# Designing a minibinder against a GATA-type domain-containing protein

The target is a GATA-type domain-containing protein from Phocaeicola massiliensis, and the sequence used here may be just one domain of it.

Target sequence: MKTTDEIIDIMHSSESSDNAVLWAGSKFDALSKEEVKSLYQRGKISLEELENHPAFEKMAGDICPKNCPKCGQALAIVKVWGEWNYYLCESCKSAFNYKGLELNPKDKQRISSNLKLV

Starting binder, 73 residues: SLSIDELKEILREVIRKMEGLEGLEDVIIEVKEVVDDKGEDDFVVRVRSSNPDVPRIIYIINVRRFRDLVESN

The site centres on a target strand running from A76 to V80, with W81 in the loop just after it and E90 nearby. A C-terminal stretch, largely helical and ending in V118, forms one flank. The starting binder pairs its third strand with the target strand, making backbone hydrogen bonds through R56, I58 and I60.

All structures and binding changes described here are predictions from a computational model, not experimental observations. Each round mutates the current lead and is compared with it.

## Round 1: E to M at position 19

Changing E to M at position 19, in the binder's first helix, is predicted to impair binding. E19 forms a salt bridge with target K79, whereas methionine finds no steady partner. Binder I60 gains a contact with target V78, but R46 and I58 lose theirs with target V118. Removing the countercharge to K79 is the likeliest cost, and the starting design remains the current lead.

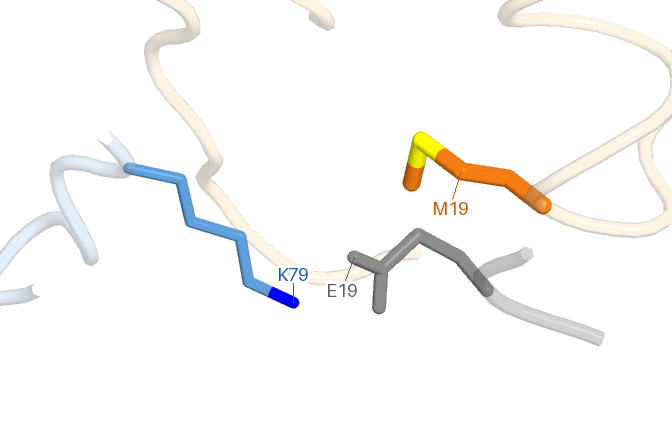
E to M at position 19 near target K79, with the old side chain in gray, the new one in orange and target residues in blue. Throughout, dashed lines are the polar contacts of just the one model drawn; the description keeps to bonds found in a majority of the models.

## Round 2: R to E at position 56, I to K at position 61

With R to E at position 56 and I to K at position 61, predicted binding is much weaker. The model cannot place this variant reliably. In the lead, the loop residue R56 rests on target A76 and forms a salt bridge with E90, while I61 on the third strand lies against target W81. The pair puts an acid beside an acid and a charge beside an aromatic ring, and either could be responsible. Neither is kept.

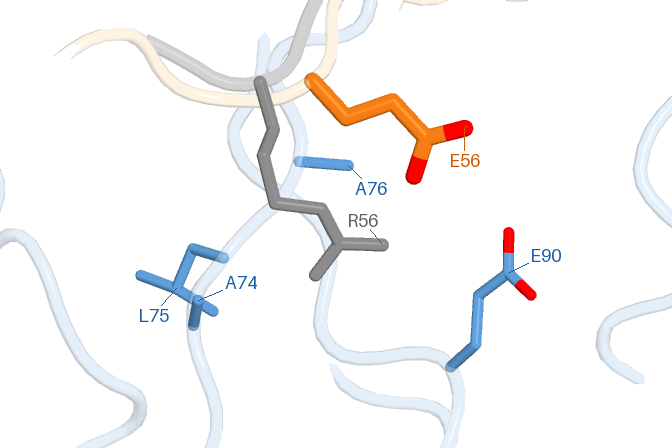
R to E at position 56, with target A74, L75, A76 and E90.

## Round 3: I to S at position 58

Computed binding goes down with I to S at position 58, and the pose becomes uncertain. I58 sits in the middle of the pairing strand, with its side chain against target A76, V78 and V118. Serine can offer the same backbone hydrogen bonds, but it is probably too small and polar to cover that nonpolar patch. Isoleucine stays.

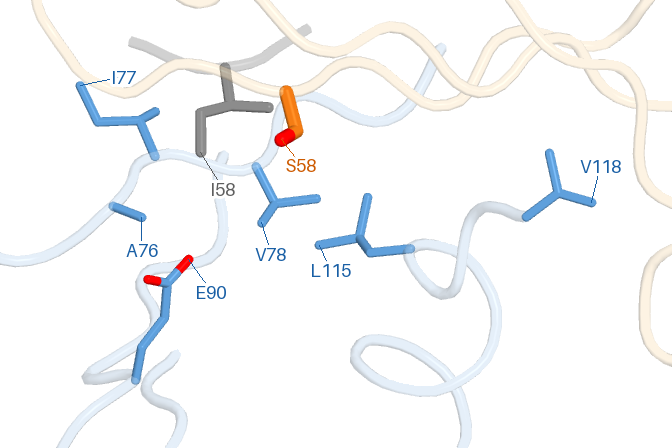
I to S at position 58, with target residues including A76, V78 and V118.

## Round 4: D to N at position 37, R to Y at position 56

Together, D to N at position 37 and R to Y at position 56 are predicted to be neutral. N37, in a binder loop, touches target S113 as the aspartate does. Y56 keeps the contact with target A76 and the backbone bond to I77, and trades the E90 salt bridge for packing and a hydrogen bond to the same glutamate. This suggests that an uncharged donor can serve here, at least alongside N37. The lead is unchanged.

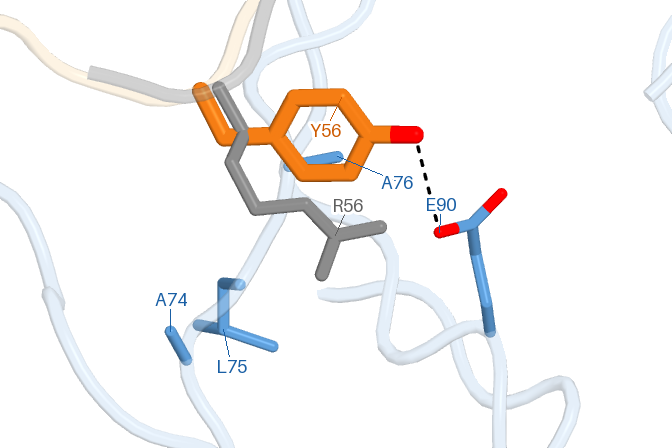
R to Y at position 56, near target A74, L75, A76 and E90.

## Round 5: F to K at position 66

The mutation F to K at position 66, in the binder's second helix, is expected to reduce affinity. F66 lies against target W81, and lysine makes no lasting contact in its place. Binder D37 also leaves target S113, and R46 and I58 leave V118. A flexible, charged chain is presumably a poor substitute for a nonpolar ring beside tryptophan, so F66 remains.

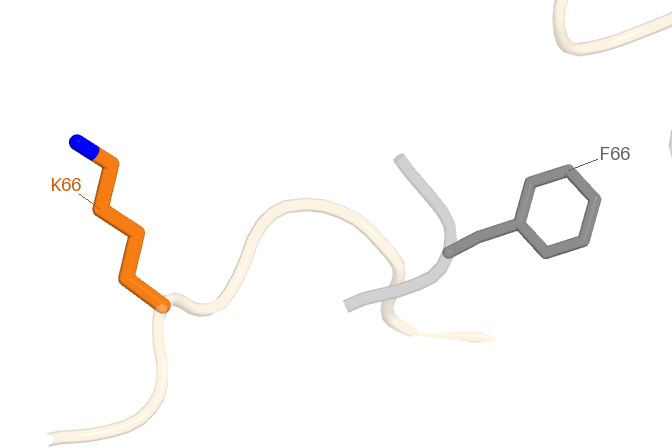
F to K at position 66, with the old binder laid onto the new pose and no target residue close enough to be drawn.

## Round 6: Y to R at position 59, I to V at position 60

Combining Y to R at position 59 with I to V at position 60 makes predicted binding far weaker. No dependable pose emerges. In the lead's third strand, Y59 lies along target K79, while I60 touches N114 and bonds to the backbone of K79 and W81. Arginine may repel the lysine and valine may leave a gap, but the two effects cannot be separated. Both mutations are dropped.

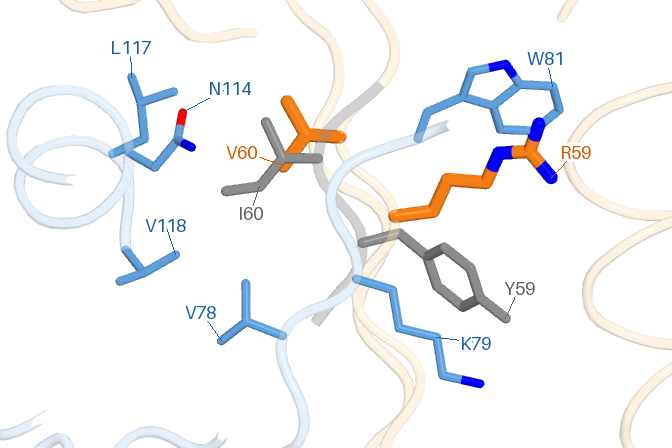
Y to R at position 59 and I to V at position 60, laid onto the earlier design's pose, with target residues including V78, K79, W81 and N114.

## Round 7: V to I at position 35

Computed binding is essentially unchanged by V to I at position 35. Both residues, on the binder's first strand, only graze target L117, so the extra methylene appears to have little to work with. The lead keeps valine.

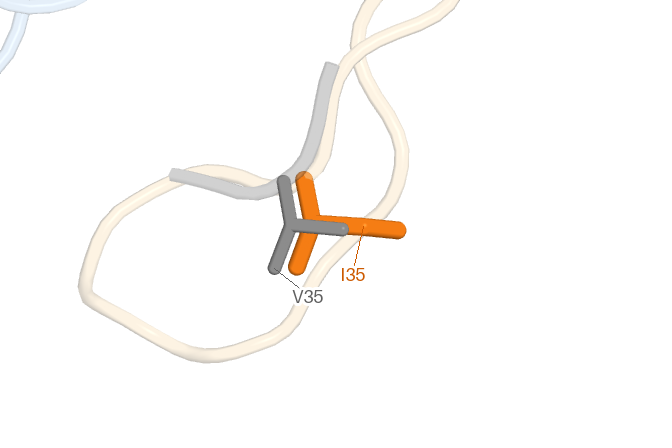
V to I at position 35, with no target residue near enough to be drawn.

## Round 8: I to R at position 57

Replacing I with R at position 57 is predicted to be strongly deleterious. I57, on the third strand, leans on target K79, and the variant has no trustworthy pose. A plausible reading is that the lysine's hydrocarbon stem welcomes a nonpolar neighbour while its charged tip repels arginine. The mutation is discarded.

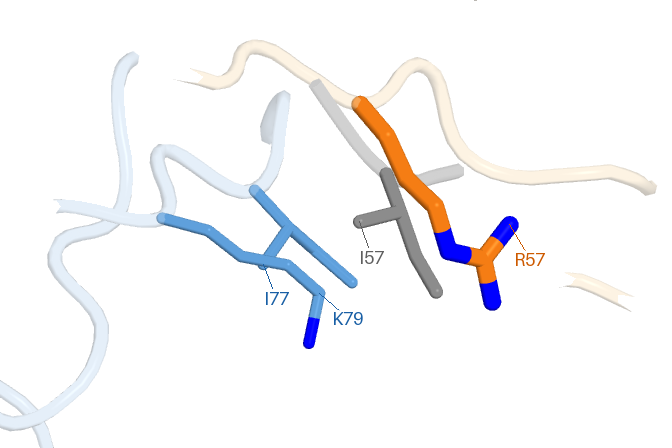
I to R at position 57, beside target I77 and K79.

## Round 9: D to I at position 37, I to W at position 61

With D to I at position 37 and I to W at position 61, predicted binding is stronger. The binder's loop residue 37 shifts its contact from target S113 to R110. W61 lies against target W81 as isoleucine does, but offers a broader aromatic face. Binder V44 loses its contact with target L117. Added nonpolar surface at either position could explain the gain, and the double mutant becomes the current lead.

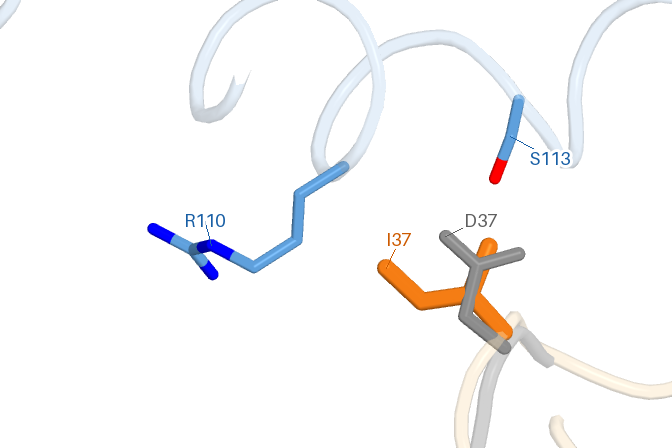
D to I at position 37, with the old binder laid onto the new pose, near target R110 and S113.

## Round 10: Y to M at position 59

The mutation Y to M at position 59 is predicted to impair binding. Methionine still touches target K79, so the pattern of contacts does not explain the loss. Perhaps a flat ring supports the lysine better, or adds a cation–π attraction that methionine lacks. Y59 stays.

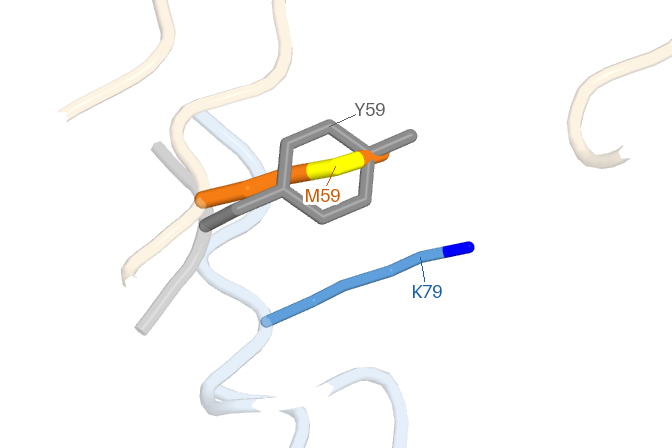
Y to M at position 59, next to target K79.

## Round 11: E to W at position 33

Computed binding goes down sharply with E to W at position 33, on the binder's first strand. E33 has no steady contact with the target, yet the variant cannot be placed with confidence. No lost contact accounts for this, and an effect on the binder's own fold is only a guess. The lead stands.

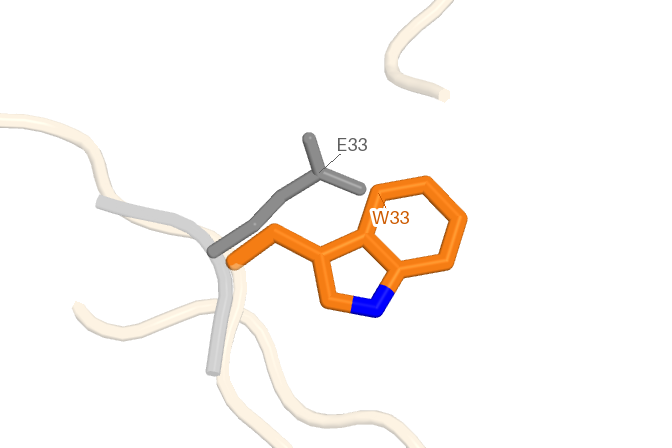
E to W at position 33, with no target residue close enough to be drawn.

## Round 12: E to K at position 30, I to K at position 60

The pair E to K at position 30 and I to K at position 60 is expected to reduce affinity greatly. The pose is again unresolved. E30, on the first strand, has no regular target partner, whereas I60 now sits against target V78 and V80. A charge pushed between those valines is the more obvious suspect, although the charge reversal at position 30 may contribute. Neither is carried forward.

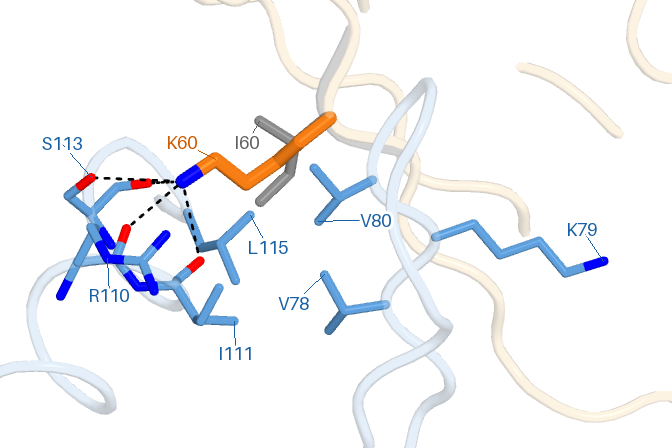
I to K at position 60, among target residues including V78, V80, I111 and L115.

## Round 13: I to Y at position 58

Changing I to Y at position 58 is predicted to improve binding greatly. In the current lead, I58 touches target V78 and L115. Tyrosine keeps those contacts and the backbone bonds to I77 and K79, extends to A76, E90 and V118, and forms a hydrogen bond with E90. It seems well matched to a nonpolar pocket with an acid at its rim.

The surroundings adjust too. Binder V44, I57 and I60 pick up target L115, I77 and I111 respectively, while binder V34 leaves L117 and R46 gives up its salt bridge with E90. This variant becomes the current lead.

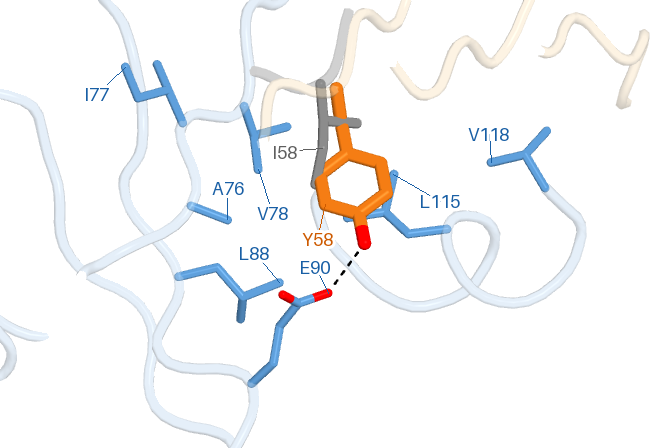
I to Y at position 58, with target residues including A76, V78, E90, L115 and V118.

## Round 14: W to Y at position 61

Predicted binding is much weaker with W to Y at position 61. Tyrosine still meets target W81, and the only contact lost is between binder V44 and target N114, which hardly explains so large a drop. The larger indole may simply cover W81 better. Tryptophan is retained, although this comparison does not establish its share of the gain in round 9.

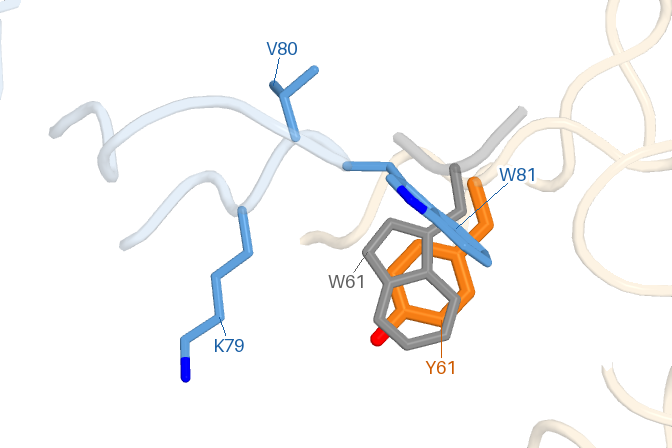
W to Y at position 61, with target K79, V80 and W81.

## Round 15: R to T at position 46, Y to N at position 58

Together, R to T at position 46 and Y to N at position 58 are predicted to be highly deleterious. T46, on the second strand, still touches target V118 but lacks arginine's hydrogen bond to its backbone. N58 preserves the strand pairing and the contacts with target V78 and L115, and adds a hydrogen bond to the I77 backbone, but no longer reaches A76, E90 or V118. Binder V44 and I60 also lose contacts with the target helix. Both shorter side chains may contribute, and neither is kept.

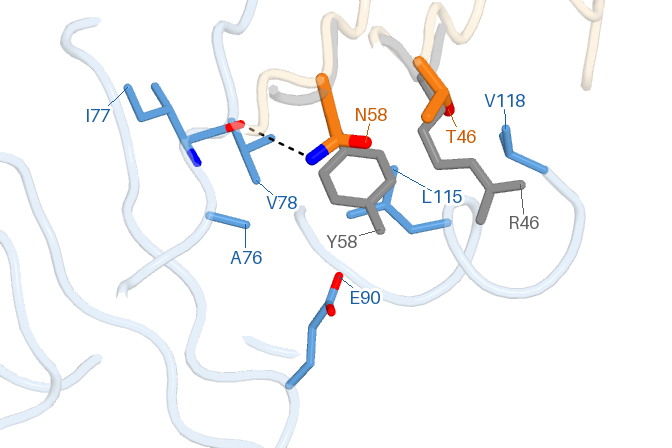
R to T at position 46 and Y to N at position 58, with target residues including I77, V78, E90 and V118.

## Round 16: F to H at position 66

Computed binding goes down steeply with F to H at position 66. Histidine does not hold the contact that F66 makes with target W81. As with lysine in round 5, a more polar residue fails here, which suggests that the position needs a hydrophobic ring and that aromaticity alone is insufficient. F66 stays.

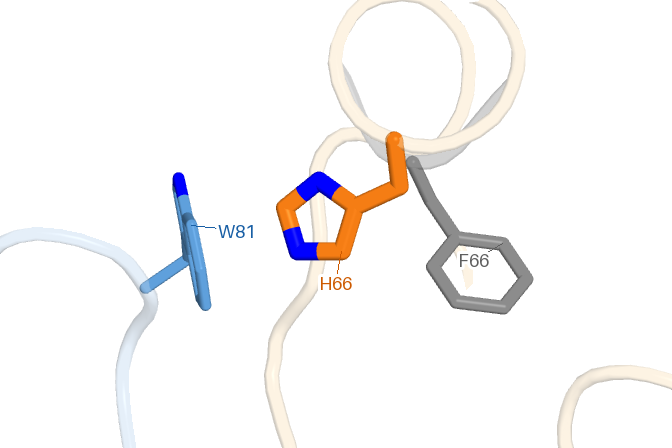
F to H at position 66, near target W81.

## Round 17: V to F at position 45

The mutation V to F at position 45, on the second strand, is expected to reduce affinity substantially. Both residues merely brush target V118, so the contacts offer no explanation. The ring might crowd the binder's own interior. The lead is unchanged.

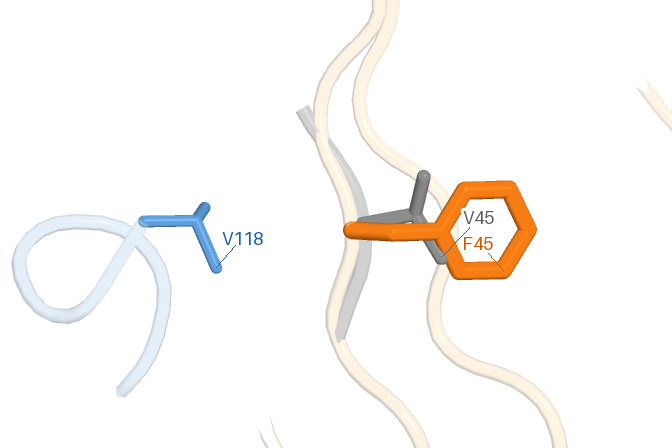
V to F at position 45, near target V118.

## Round 18: V to K at position 31

With V to K at position 31, predicted binding is far weaker. The faint contact between this first-strand residue and target V118 disappears. Binder R46 loses its hydrogen bond to V118, I57 leaves target I77 and I60 leaves I111, while binder P55 moves onto I77. Such scattered changes suggest that lysine disturbs how the binder's sheet sits. Valine remains.

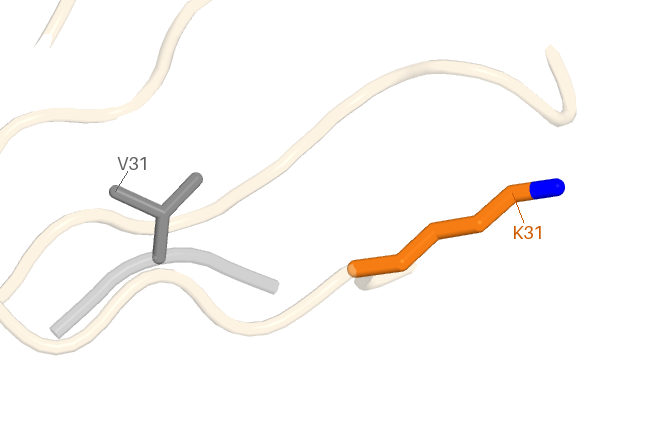
V to K at position 31, with the old binder laid onto the new pose and no target residue close enough to be drawn.

## Round 19: Y to K at position 58

Replacing Y with K at position 58 is predicted to impair binding severely, leaving no reliable pose. Lysine could in principle pair with target E90, but it lacks the ring that spans A76, V78, L115 and V118. Together with the serine result, this suggests that the pocket needs nonpolar bulk first. Y58 is retained.

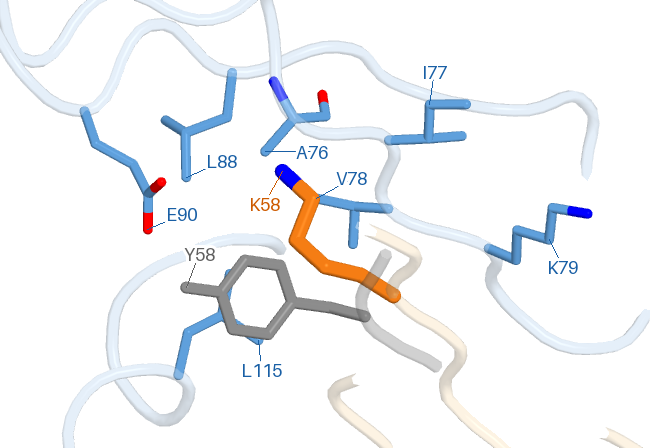
Y to K at position 58, laid onto the earlier design's pose, with target residues including A76, V78, E90 and L115.

## The final design

The best design is the lead from round 13, which carries D to I at position 37, I to Y at position 58 and I to W at position 61. Its predicted binding is much stronger than that of the starting design, and its interface is modelled with confidence.

Final sequence: SLSIDELKEILREVIRKMEGLEGLEDVIIEVKEVVDIKGEDDFVVRVRSSNPDVPRIYYIWNVRRFRDLVESN

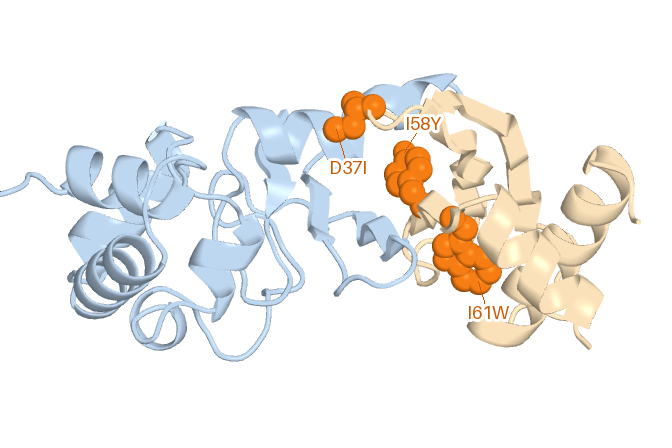
The whole final complex, with the target in pale blue, the binder in pale orange and the side chains that differ from the start as orange spheres.

## What this target wants from a binder

The predictions favor a binder strand that pairs with the backbone of target I77, K79 and W81. The clearest side-chain preference is tyrosine at binder position 58, covering the pocket of target A76, V78, L115 and V118 while hydrogen-bonding to E90. Beside it, binder I60 supplies nonpolar packing against target V78, V80, I111 and L115.

Around target K79, the favored arrangement is an acid at binder position 19, a nonpolar residue at 57 and tyrosine at 59. Target W81 appears to want large hydrophobic rings, with tryptophan preferred to tyrosine at binder position 61 and phenylalanine preferred to histidine or lysine at 66. Binder R56 and R46 provide hydrogen-bond donors for target E90 and the V118 backbone, though neither is tested alone. The value of binder I37 is also unresolved, since it arrives with W61 and has no steady contact in the final complex.

The predictions argue against positive charge along binder positions 57 to 61, most directly at 57 and 58, and against small polar residues at 58. They also disfavor lysine at 31, tryptophan at 33 and phenylalanine at 45, even though those binder positions have little or no contact with the target.